Engineer: How does a helical binder cover a surface where exposed prolines and small hydrophobic patches sit among charged and polar groups? The site spans helices and loops of 5-formyltetrahydrofolate cyclo-ligase from Endozoicomonadaceae.

The target sequence is: MDQKGLRAKLRRRRKSLSDKQQLLAQKQLSTLVSLLPEFLASIHIALYFAQDGEINPMDIAKIAWSQGKTCYLPILDKNRNGYMYFLPYKPDMEMQNNKYGIPEPVLPDSCIRRAEDLDLVLVPLTGFDEEGRRMGMGGGYYDRTFAFKKKIHIQHKPLLMGIAHECQKVEVLSVNTWDLQLAGVATDQKIYNFIKPYSA

The starting minibinder, 75 residues long, is: EPPLTREEYEERLGEIIEYMEYTIYLYRAIAKALRRSRSGINRRPFRAGLRDAIRRFRKLVRKRRRLIRRWRRQQ

Predicted complex (target, then binder):
Amino acid sequence: MDQKGLRAKLRRRRKSLSDKQQLLAQKQLSTLVSLLPEFLASIHIALYFAQDGEINPMDIAKIAWSQGKTCYLPILDKNRNGYMYFLPYKPDMEMQNNKYGIPEPVLPDSCIRRAEDLDLVLVPLTGFDEEGRRMGMGGGYYDRTFAFKKKIHIQHKPLLMGIAHECQKVEVLSVNTWDLQLAGVATDQKIYNFIKPYSA
Amino acid sequence: EPPLTREEYEERLGEIIEYMEYTIYLYRAIAKALRRSRSGINRRPFRAGLRDAIRRFRKLVRKRRRLIRRWRRQQ
């Protein structure tokens, strides 16, 4: 099966989940992530609005706010095609849809947090395997925005954690993308750690 | 299993040491967050996180020891 066919299959698989299954997955994901030392140590956390059957990370946001952390949403940068910047996100703030229909905070540019200054970034995935290979959402926005990570160690901030439903796991991905290295993947069922020194 | 080159040994050893430094950073960051937490915040996850950071550090100490012993046997 080629990459296009696999992407479509994985999207269908996650979209077939019922509303009840999505809500349970949302809860289970937050339970696992909220216990991670990386989460507990983090102050500035980027996440996303779930689209197209993606697992919803917003229970993680609720826990983060209760602990005094700041959450951020990615904003497509009109001045740098293919890049994102980040704005704070909190409950009941003023929001405005961008041209793609995605809600964005209504805030001045002085509130922008640079990608380099985030502690933890939750990266939505289309697919992944246990070897750390992944399939992104397309467009390359995370790969471009976090390309600076290639020049620093994976454990240095921001820590990049892939987020997916467990059903988006495949045995082996035939395509390997080396542009963005994740420290791990969190699903509704499990934490996958890709940090090499821990593998025996 | 193929024998390690010197370059491979040094690279792996350096990676382990950097991850040990990272687990120390995690411990310190969580401890700071716990000291600063408001009254009424559930502290149990933070205490568990501190224990997890210690366990990760101890695992890396064992991995470093095994790597050094493997290298010595090749010499």
């Amino acid at each position: 099966m080629d990459q296009k066919g696999l992407r479509a299959k994985l999207r269908r698989r996650r979209k077939s989940l019922s509303d009840k299954q999505q809500l349970l997955a949302q809860k289970q994901l937050s339970t696992l992530v909220s216990l991670l030392p990386e989460f507990l140590a983090s102050i500035h956390i980027a996440l996303y609005f779930a689209q197209d059957g993606e697992i919803n990370p917003m229970d993680i946001a609720k826990i983060a706010w209760s602990q005094g952390k700041t959450c951020y949403l990615p904003i497509l940068d009109k001045n740098r095609n293919g890049y994102m910047y980040f704005l704070p996100y909190k409950p009941d703030m003023e929001m405005q849809n961008n041209k793609y229909g995605i809600p964005e905070p209504v805030l001045p540019d002085s509130c922008i947090r640079r990608a380099e200054d985030l502690d933890l970034v939750l990266v939505p995935l289309t697919g992944f395997d246990e070897e750390g290979r992944r399939m992104g959402m397309g467009g390359g926005y995370y790969d471009r925005t976090f390309a600076f990570k290639k020049k620093i160690h994976i454990q240095h901030k921001p820590l990049l954690m892939g987020i997916a439903h467990e059903c988006q796991k495949v045995e082996v991905l035939s395509v390997n993308t080396w542009d963005l290295q994740l420290a791990g993947v969190a699903t509704d069922q499990k934490i996958y750690n890709f940090i090499k020194p821990y593998s025996a | 299993e193929p024998p390690l080159t010197r370059e491979e040994y040094e690279e792996r050893l350096g990676e382990i040491i950097e991850y040990m430094e990272y687990t120390i950073y995690l411990y310190r960051a969580i401890a700071k967050a716990l000291r600063r937490s408001r009254s009424g915040i559930n502290r149990r996850p933070f205490r568990a996180g501190l224990r997890d950071a210690i366990r990760r550090f101890r695992k890396l100490v064992r991995k470093r020891r095994r790597l050094i012993r493997r290298w010595r046997r090749q010499q």

Analyst: Every structure here, like every gain, loss or tie, is computed rather than measured. Each trial makes one binder mutation in the baseline, the best design so far.

Engineer: Binder Glu18, in helix 1, hydrogen-bonds to target His153 and rests against it. Is E18Q an upgrade?

Analyst: No, more of a predicted sidegrade, so Glu18 stays. Glutamine keeps both contacts, suggesting that the charge is dispensable.

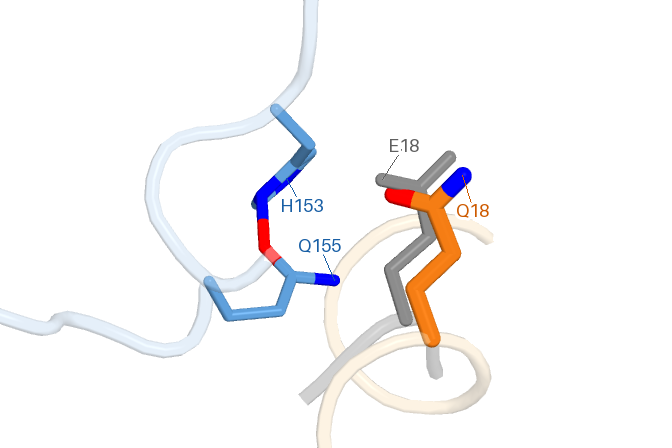
E18Q beside target His153 and Gln155, with the old side chain gray, the new one orange and target residues blue. The close-ups each come from a single predicted structure, whose polar contacts are dashed; the text counts only contacts that most of the models share.

Engineer: Binder Arg56, in helix 2, lies against target Pro37 and forms a salt bridge with target Glu38. Is R56Y harmful or helpful?

Analyst: Very harmful, by prediction. Tyrosine only grazes target Pro197 and Tyr198, while binder Leu26 and Asp52 lose contact with target Glu38 and Pro37, respectively. The salt bridge probably anchors this patch.

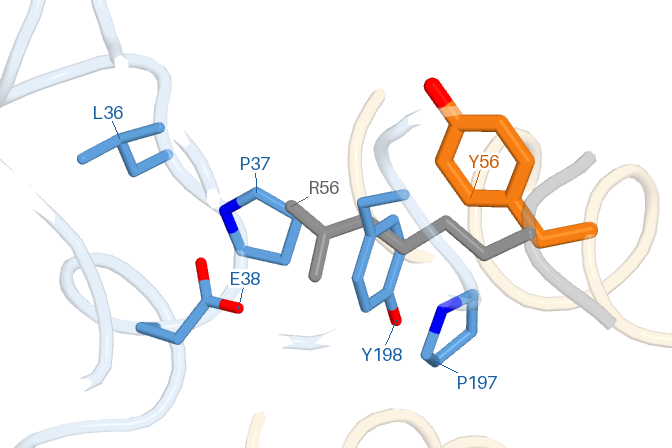
R56Y with target Pro37, Glu38, Pro197 and Tyr198.

Engineer: Binder Thr23, in helix 1, has no steady target contact. Would T23L hurt the binder's grip?

Analyst: Yes, it is expected to weaken binding. Leucine finds no steady partner either, and binder Glu18 gains a backbone hydrogen bond with target Gln155. These contacts don't explain the loss.

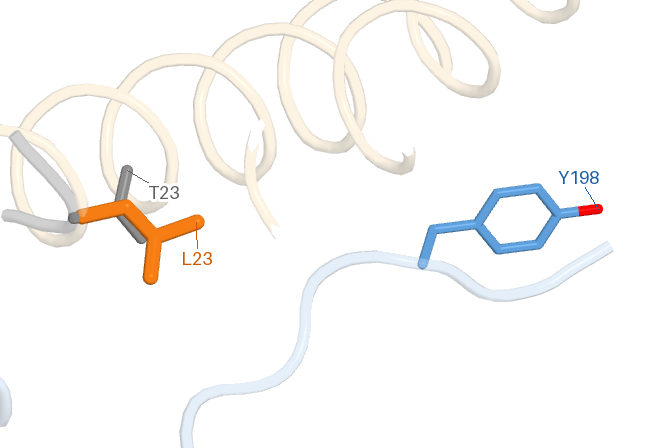
T23L near target Tyr198.

Engineer: Binder Ile16, in helix 1, just brushes target Pro197. Say we introduce I16M: gain, loss or no real change?

Analyst: A large predicted loss, with no reliable placement of the binder. Isoleucine's compact, branched shape may matter more than its light contact suggests.

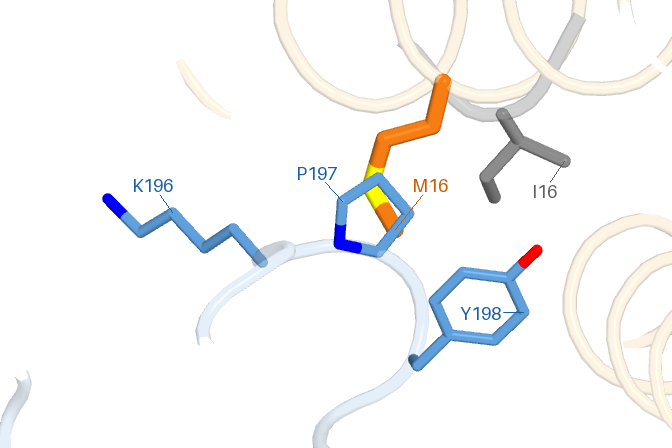
I16M overlaid on the baseline pose, near target Lys196, Pro197 and Tyr198.

Engineer: Binder Tyr19, in helix 1, sits against target Gln155, Ile195 and Pro197. Does Y19T improve binding?

Analyst: Yes, in the prediction, and it joins the baseline. Threonine hydrogen-bonds to target Gln155 and contacts target Pro197 and Tyr198. Binder Glu15 gains a hydrogen bond to target His153, and binder Arg56 reaches target Tyr198. The smaller side chain may let its neighbours settle closer.

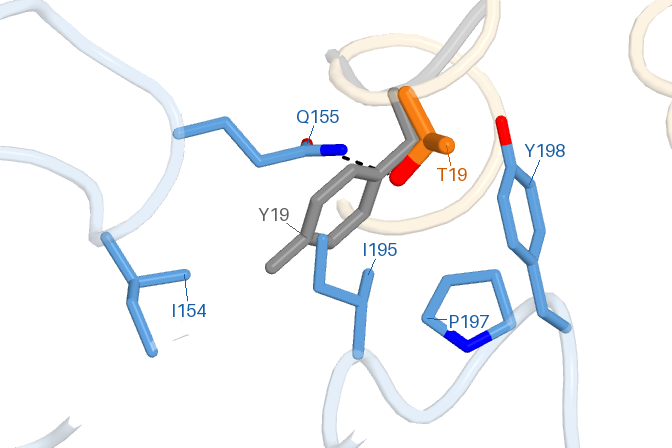
Y19T among target Gln155, Ile195, Pro197 and Tyr198.

Engineer: Binder Leu26, in helix 1, covers target Pro37 and Glu38. Is L26K an upgrade?

Analyst: No, a steep predicted downgrade, leaving the binding arrangement uncertain. Despite the nearby glutamate, this spot probably needs nonpolar packing, and partly burying a charge is costly.

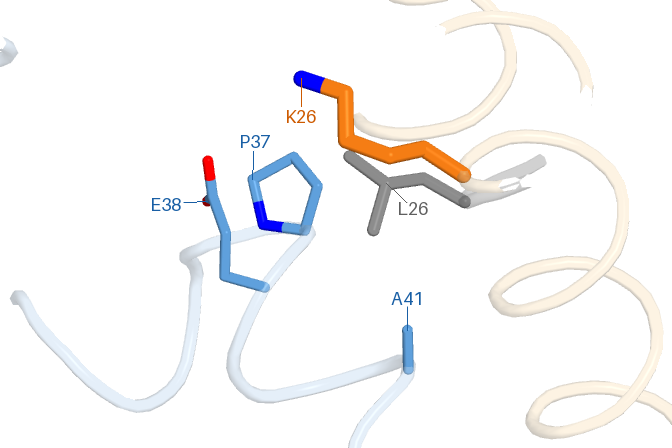
L26K with target Pro37, Glu38 and Ala41.

Engineer: Binder Phe46, in helix 2, presses against target Leu40 and Gln67. Is F46S harmful or helpful?

Analyst: Very harmful to the modelled complex. Serine hardly reaches target Leu40, and the binder shifts. Its Tyr22 gains a hydrogen bond to target Glu38, but its Glu15, Glu18 and Thr19 lose contacts at target His153 and Gln155. The ring apparently helps seat the whole binder.

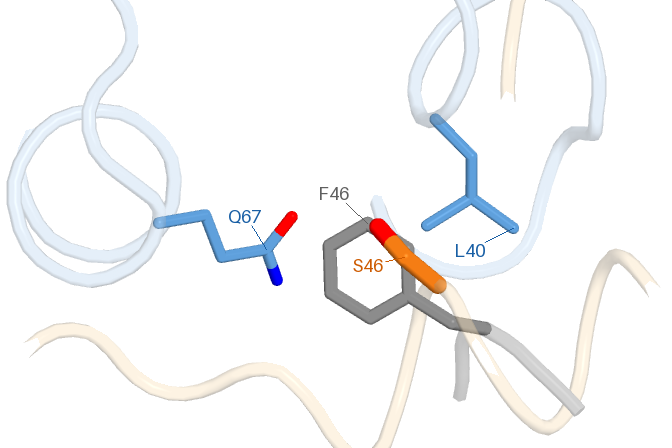
F46S facing target Leu40 and Gln67.

Engineer: Back at binder Ile16, on the fringe of target Pro197, would I16E hurt the grip?

Analyst: Yes, predicted binding falls sharply, and no dependable pose emerges. With methionine also failing, charge alone seems an insufficient explanation, and shape may be the common factor.

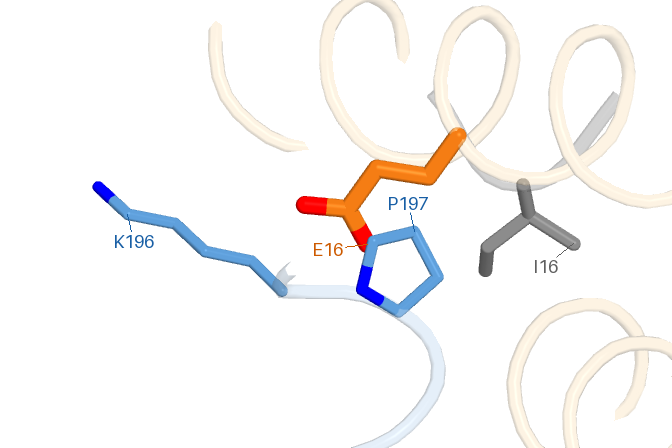
I16E overlaid on the baseline pose, near target Lys196 and Pro197.

Engineer: Binder Tyr22, in helix 1, contacts target Glu38 and Gln155. Say we introduce Y22W: gain, loss or no real change?

Analyst: A computed loss. Tryptophan keeps target Gln155 but trades target Glu38 for Leu159, while binder Glu18 gains a backbone hydrogen bond with target Gln155. The larger ring may bridge the two patches less well.

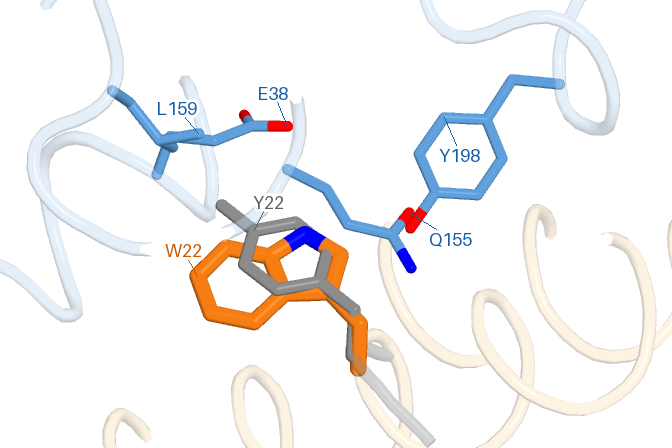
Y22W among target Glu38, Gln155, Leu159 and Tyr198.

Engineer: Binder Ala29, in helix 1, meets target Ala41. Does A29Y improve binding?

Analyst: No, it makes predicted binding far worse, with no convincing docked arrangement. Two facing alanines probably leave too little room for a ring.

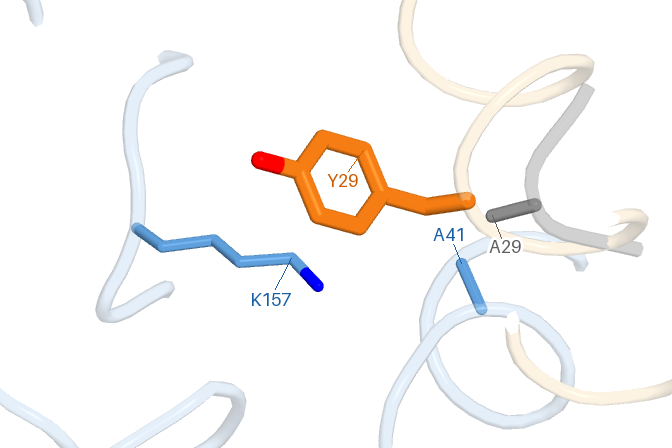
A29Y with target Ala41 and Lys157.

Engineer: Binder Lys63, in helix 2, touches target Pro197 and hydrogen-bonds to the target backbone there and at Ala200. Is K63L an upgrade?

Analyst: Yes, a predicted upgrade, and it carries forward. Leucine makes no steady target contact in this trial, so contacts don't account for the gain. Removing a charge from this very positive helix might help.

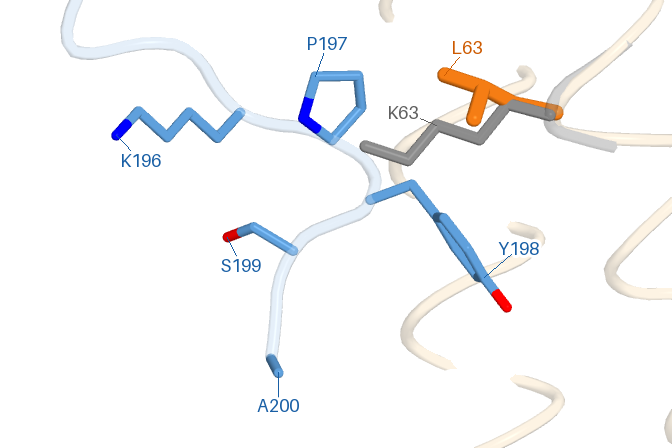
K63L beside the target stretch from Lys196 to Ala200.

Engineer: Binder Phe57, in helix 2, has no regular partner on the target. Is F57Y harmful or helpful?

Analyst: Neither; it is computed as roughly neutral, and Phe57 stays. Tyrosine also lacks a steady partner, which may explain the tolerance, although binder Thr19 loses contact with target Pro197.

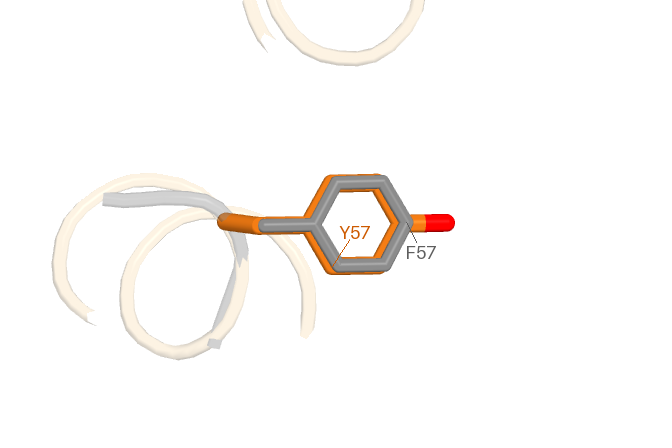
F57Y, with no target residue close enough to draw.

Engineer: Binder Asp52, in helix 2, rests on target Pro37. Would D52Y hurt the grip?

Analyst: Yes, it is expected to weaken binding greatly. Tyrosine keeps that contact, and binder Pro45 meets target Leu40. However, binder Arg56 leaves target Pro37, and binder Glu15 and Ile16 leave target Pro197. The added bulk seems to displace useful contacts.

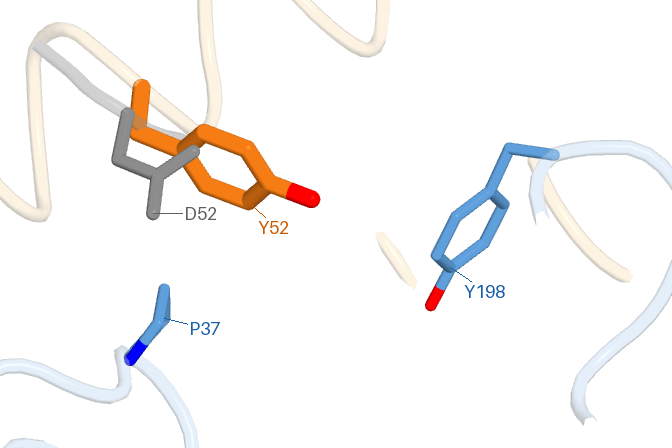
D52Y near target Pro37 and Tyr198.

Engineer: Binder Leu26 still covers target Pro37 and Glu38. Say we introduce L26M: gain, loss or no real change?

Analyst: A predicted loss, though milder than with lysine. Methionine keeps both contacts and adds target Ala41, so leucine's branched shape probably matters alongside its hydrophobicity.

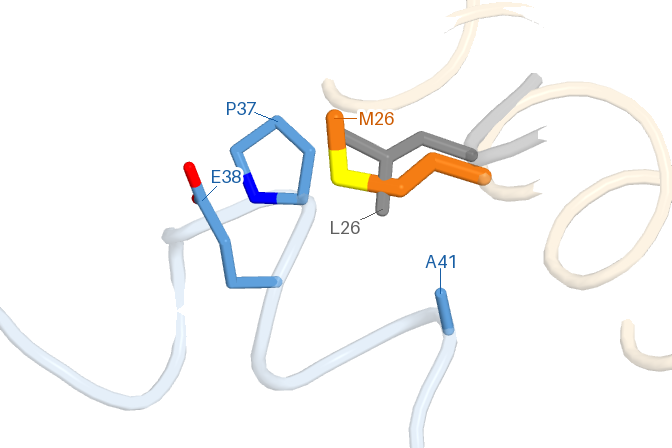
L26M with target Pro37, Glu38 and Ala41.

Engineer: Binder Thr23 still lacks a steady target partner. Does T23V improve binding?

Analyst: No, modelled binding gets worse. Valine skims target Tyr198, and binder Glu15 loses its contacts with target His153 and Pro197. Both valine and leucine remove threonine's hydroxyl, so polarity may be useful here.

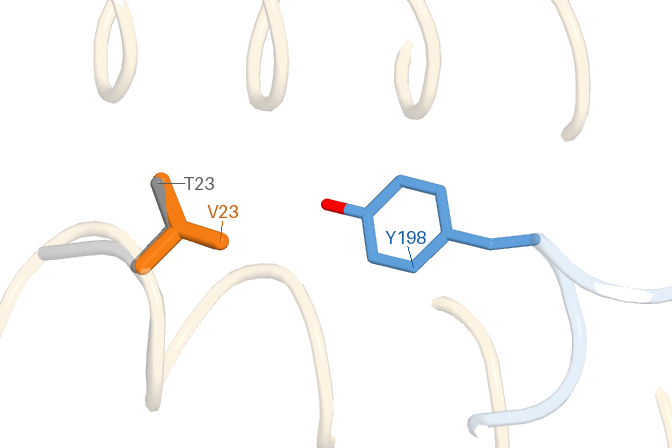
T23V near target Tyr198.

Engineer: Binder Leu63 has no steady target contact in the baseline. Is L63M an upgrade?

Analyst: No, a predicted sidegrade, so leucine stays. Methionine reaches target Pro197, while binder Glu15 loses its hydrogen bond to target His153. Either nonpolar side chain appears acceptable.

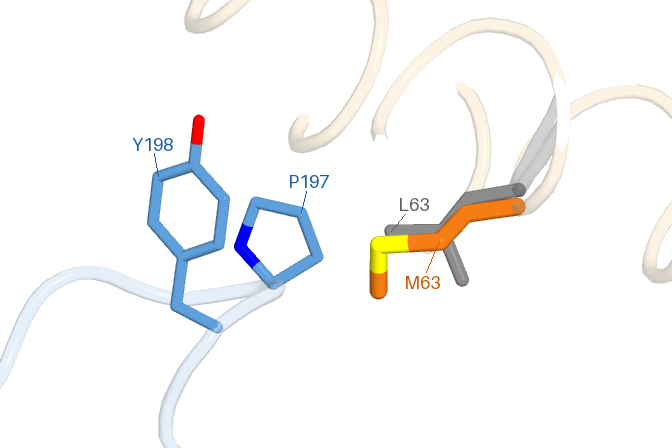
L63M beside target Pro197 and Tyr198.

Engineer: Binder Pro45, in helix 2, lightly touches target Leu35 and Leu40. Is P45L harmful or helpful?

Analyst: Helpful, by prediction, and it enters the baseline. Leucine brushes those residues plus target Ser34, Ile63 and Gln67. Binder Asn42 gains hydrogen bonds to target Ser66 and Gln67, though binder Thr19 loses contact with target Pro197. Proline constrains the backbone, so replacing it may let this end of the helix sit better.

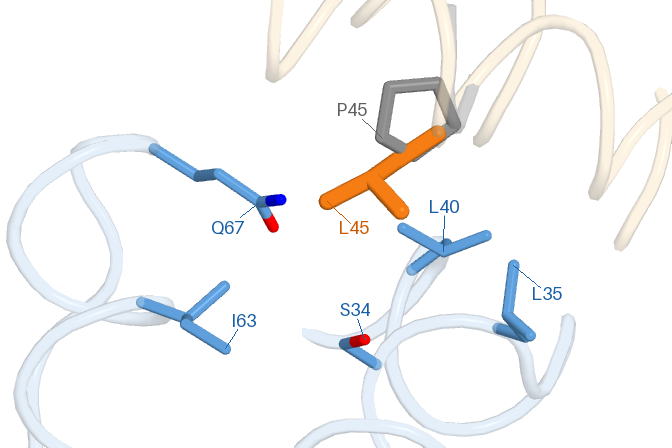
P45L among target Ser34, Leu35, Leu40, Ile63 and Gln67.

Engineer: Binder Gly49, in helix 2, grazes target Leu35, Pro37 and Leu40. Would G49W hurt the grip?

Analyst: Yes, predicted binding drops sharply. Tryptophan presses into target Leu35, Leu36 and Pro37, and the binder moves. New contacts form at target His153 and Lys157, but binder Glu18 loses its hydrogen bond to that histidine, and binder Glu15 and Ile16 leave target Pro197. The ring probably acts as a wedge.

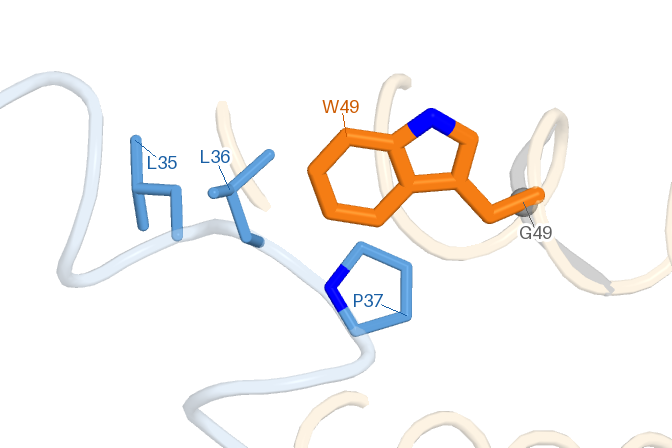
G49W near target Leu35, Leu36 and Pro37, with the old binder overlaid on the new pose.

Engineer: Which design ranks best overall?

Analyst: The one carrying Y19T, P45L and K63L, which is predicted to be far better than the start. Its interface is modelled confidently, and there binder Leu63 does contact target Pro197.

Its sequence is: EPPLTREEYEERLGEIIETMEYTIYLYRAIAKALRRSRSGINRRLFRAGLRDAIRRFRKLVRLRRRLIRRWRRQQ

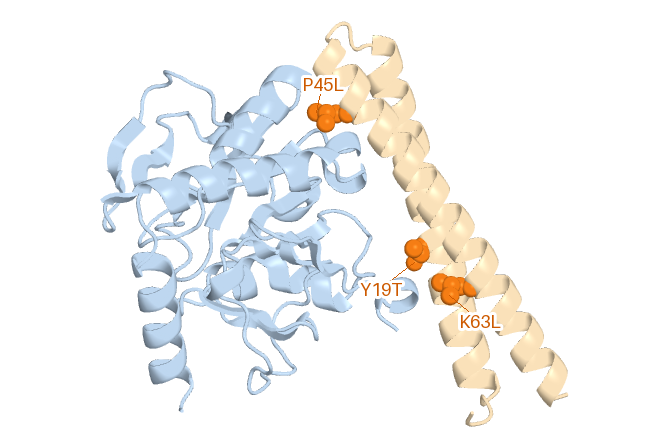
The final complex, with the target pale blue, the binder pale orange and side chains that differ from the start as orange spheres.

Engineer: What does this target want from a binder?

Analyst: The predictions favor close nonpolar packing over target Pro37, Leu40 and Ala41, supplied by binder Leu26, Ile30 and Phe46, with binder Arg56 pairing with target Glu38. Around target His153 and Gln155, they favor a hydrogen-bonding side chain at binder position 18, a small polar threonine at 19, and tyrosine over tryptophan at 22. Elsewhere on the binder, they prefer isoleucine at 16, threonine at 23, leucine over proline at 45, and leucine or methionine over lysine at 63.

They disfavor large rings at binder positions 29, 49 and 52, lysine or methionine at 26, and losing the ring at 46 or the salt bridge at 56. Extra local contact is a poor guide here, because a side chain that touches more of the target can still unseat the rest of the binder.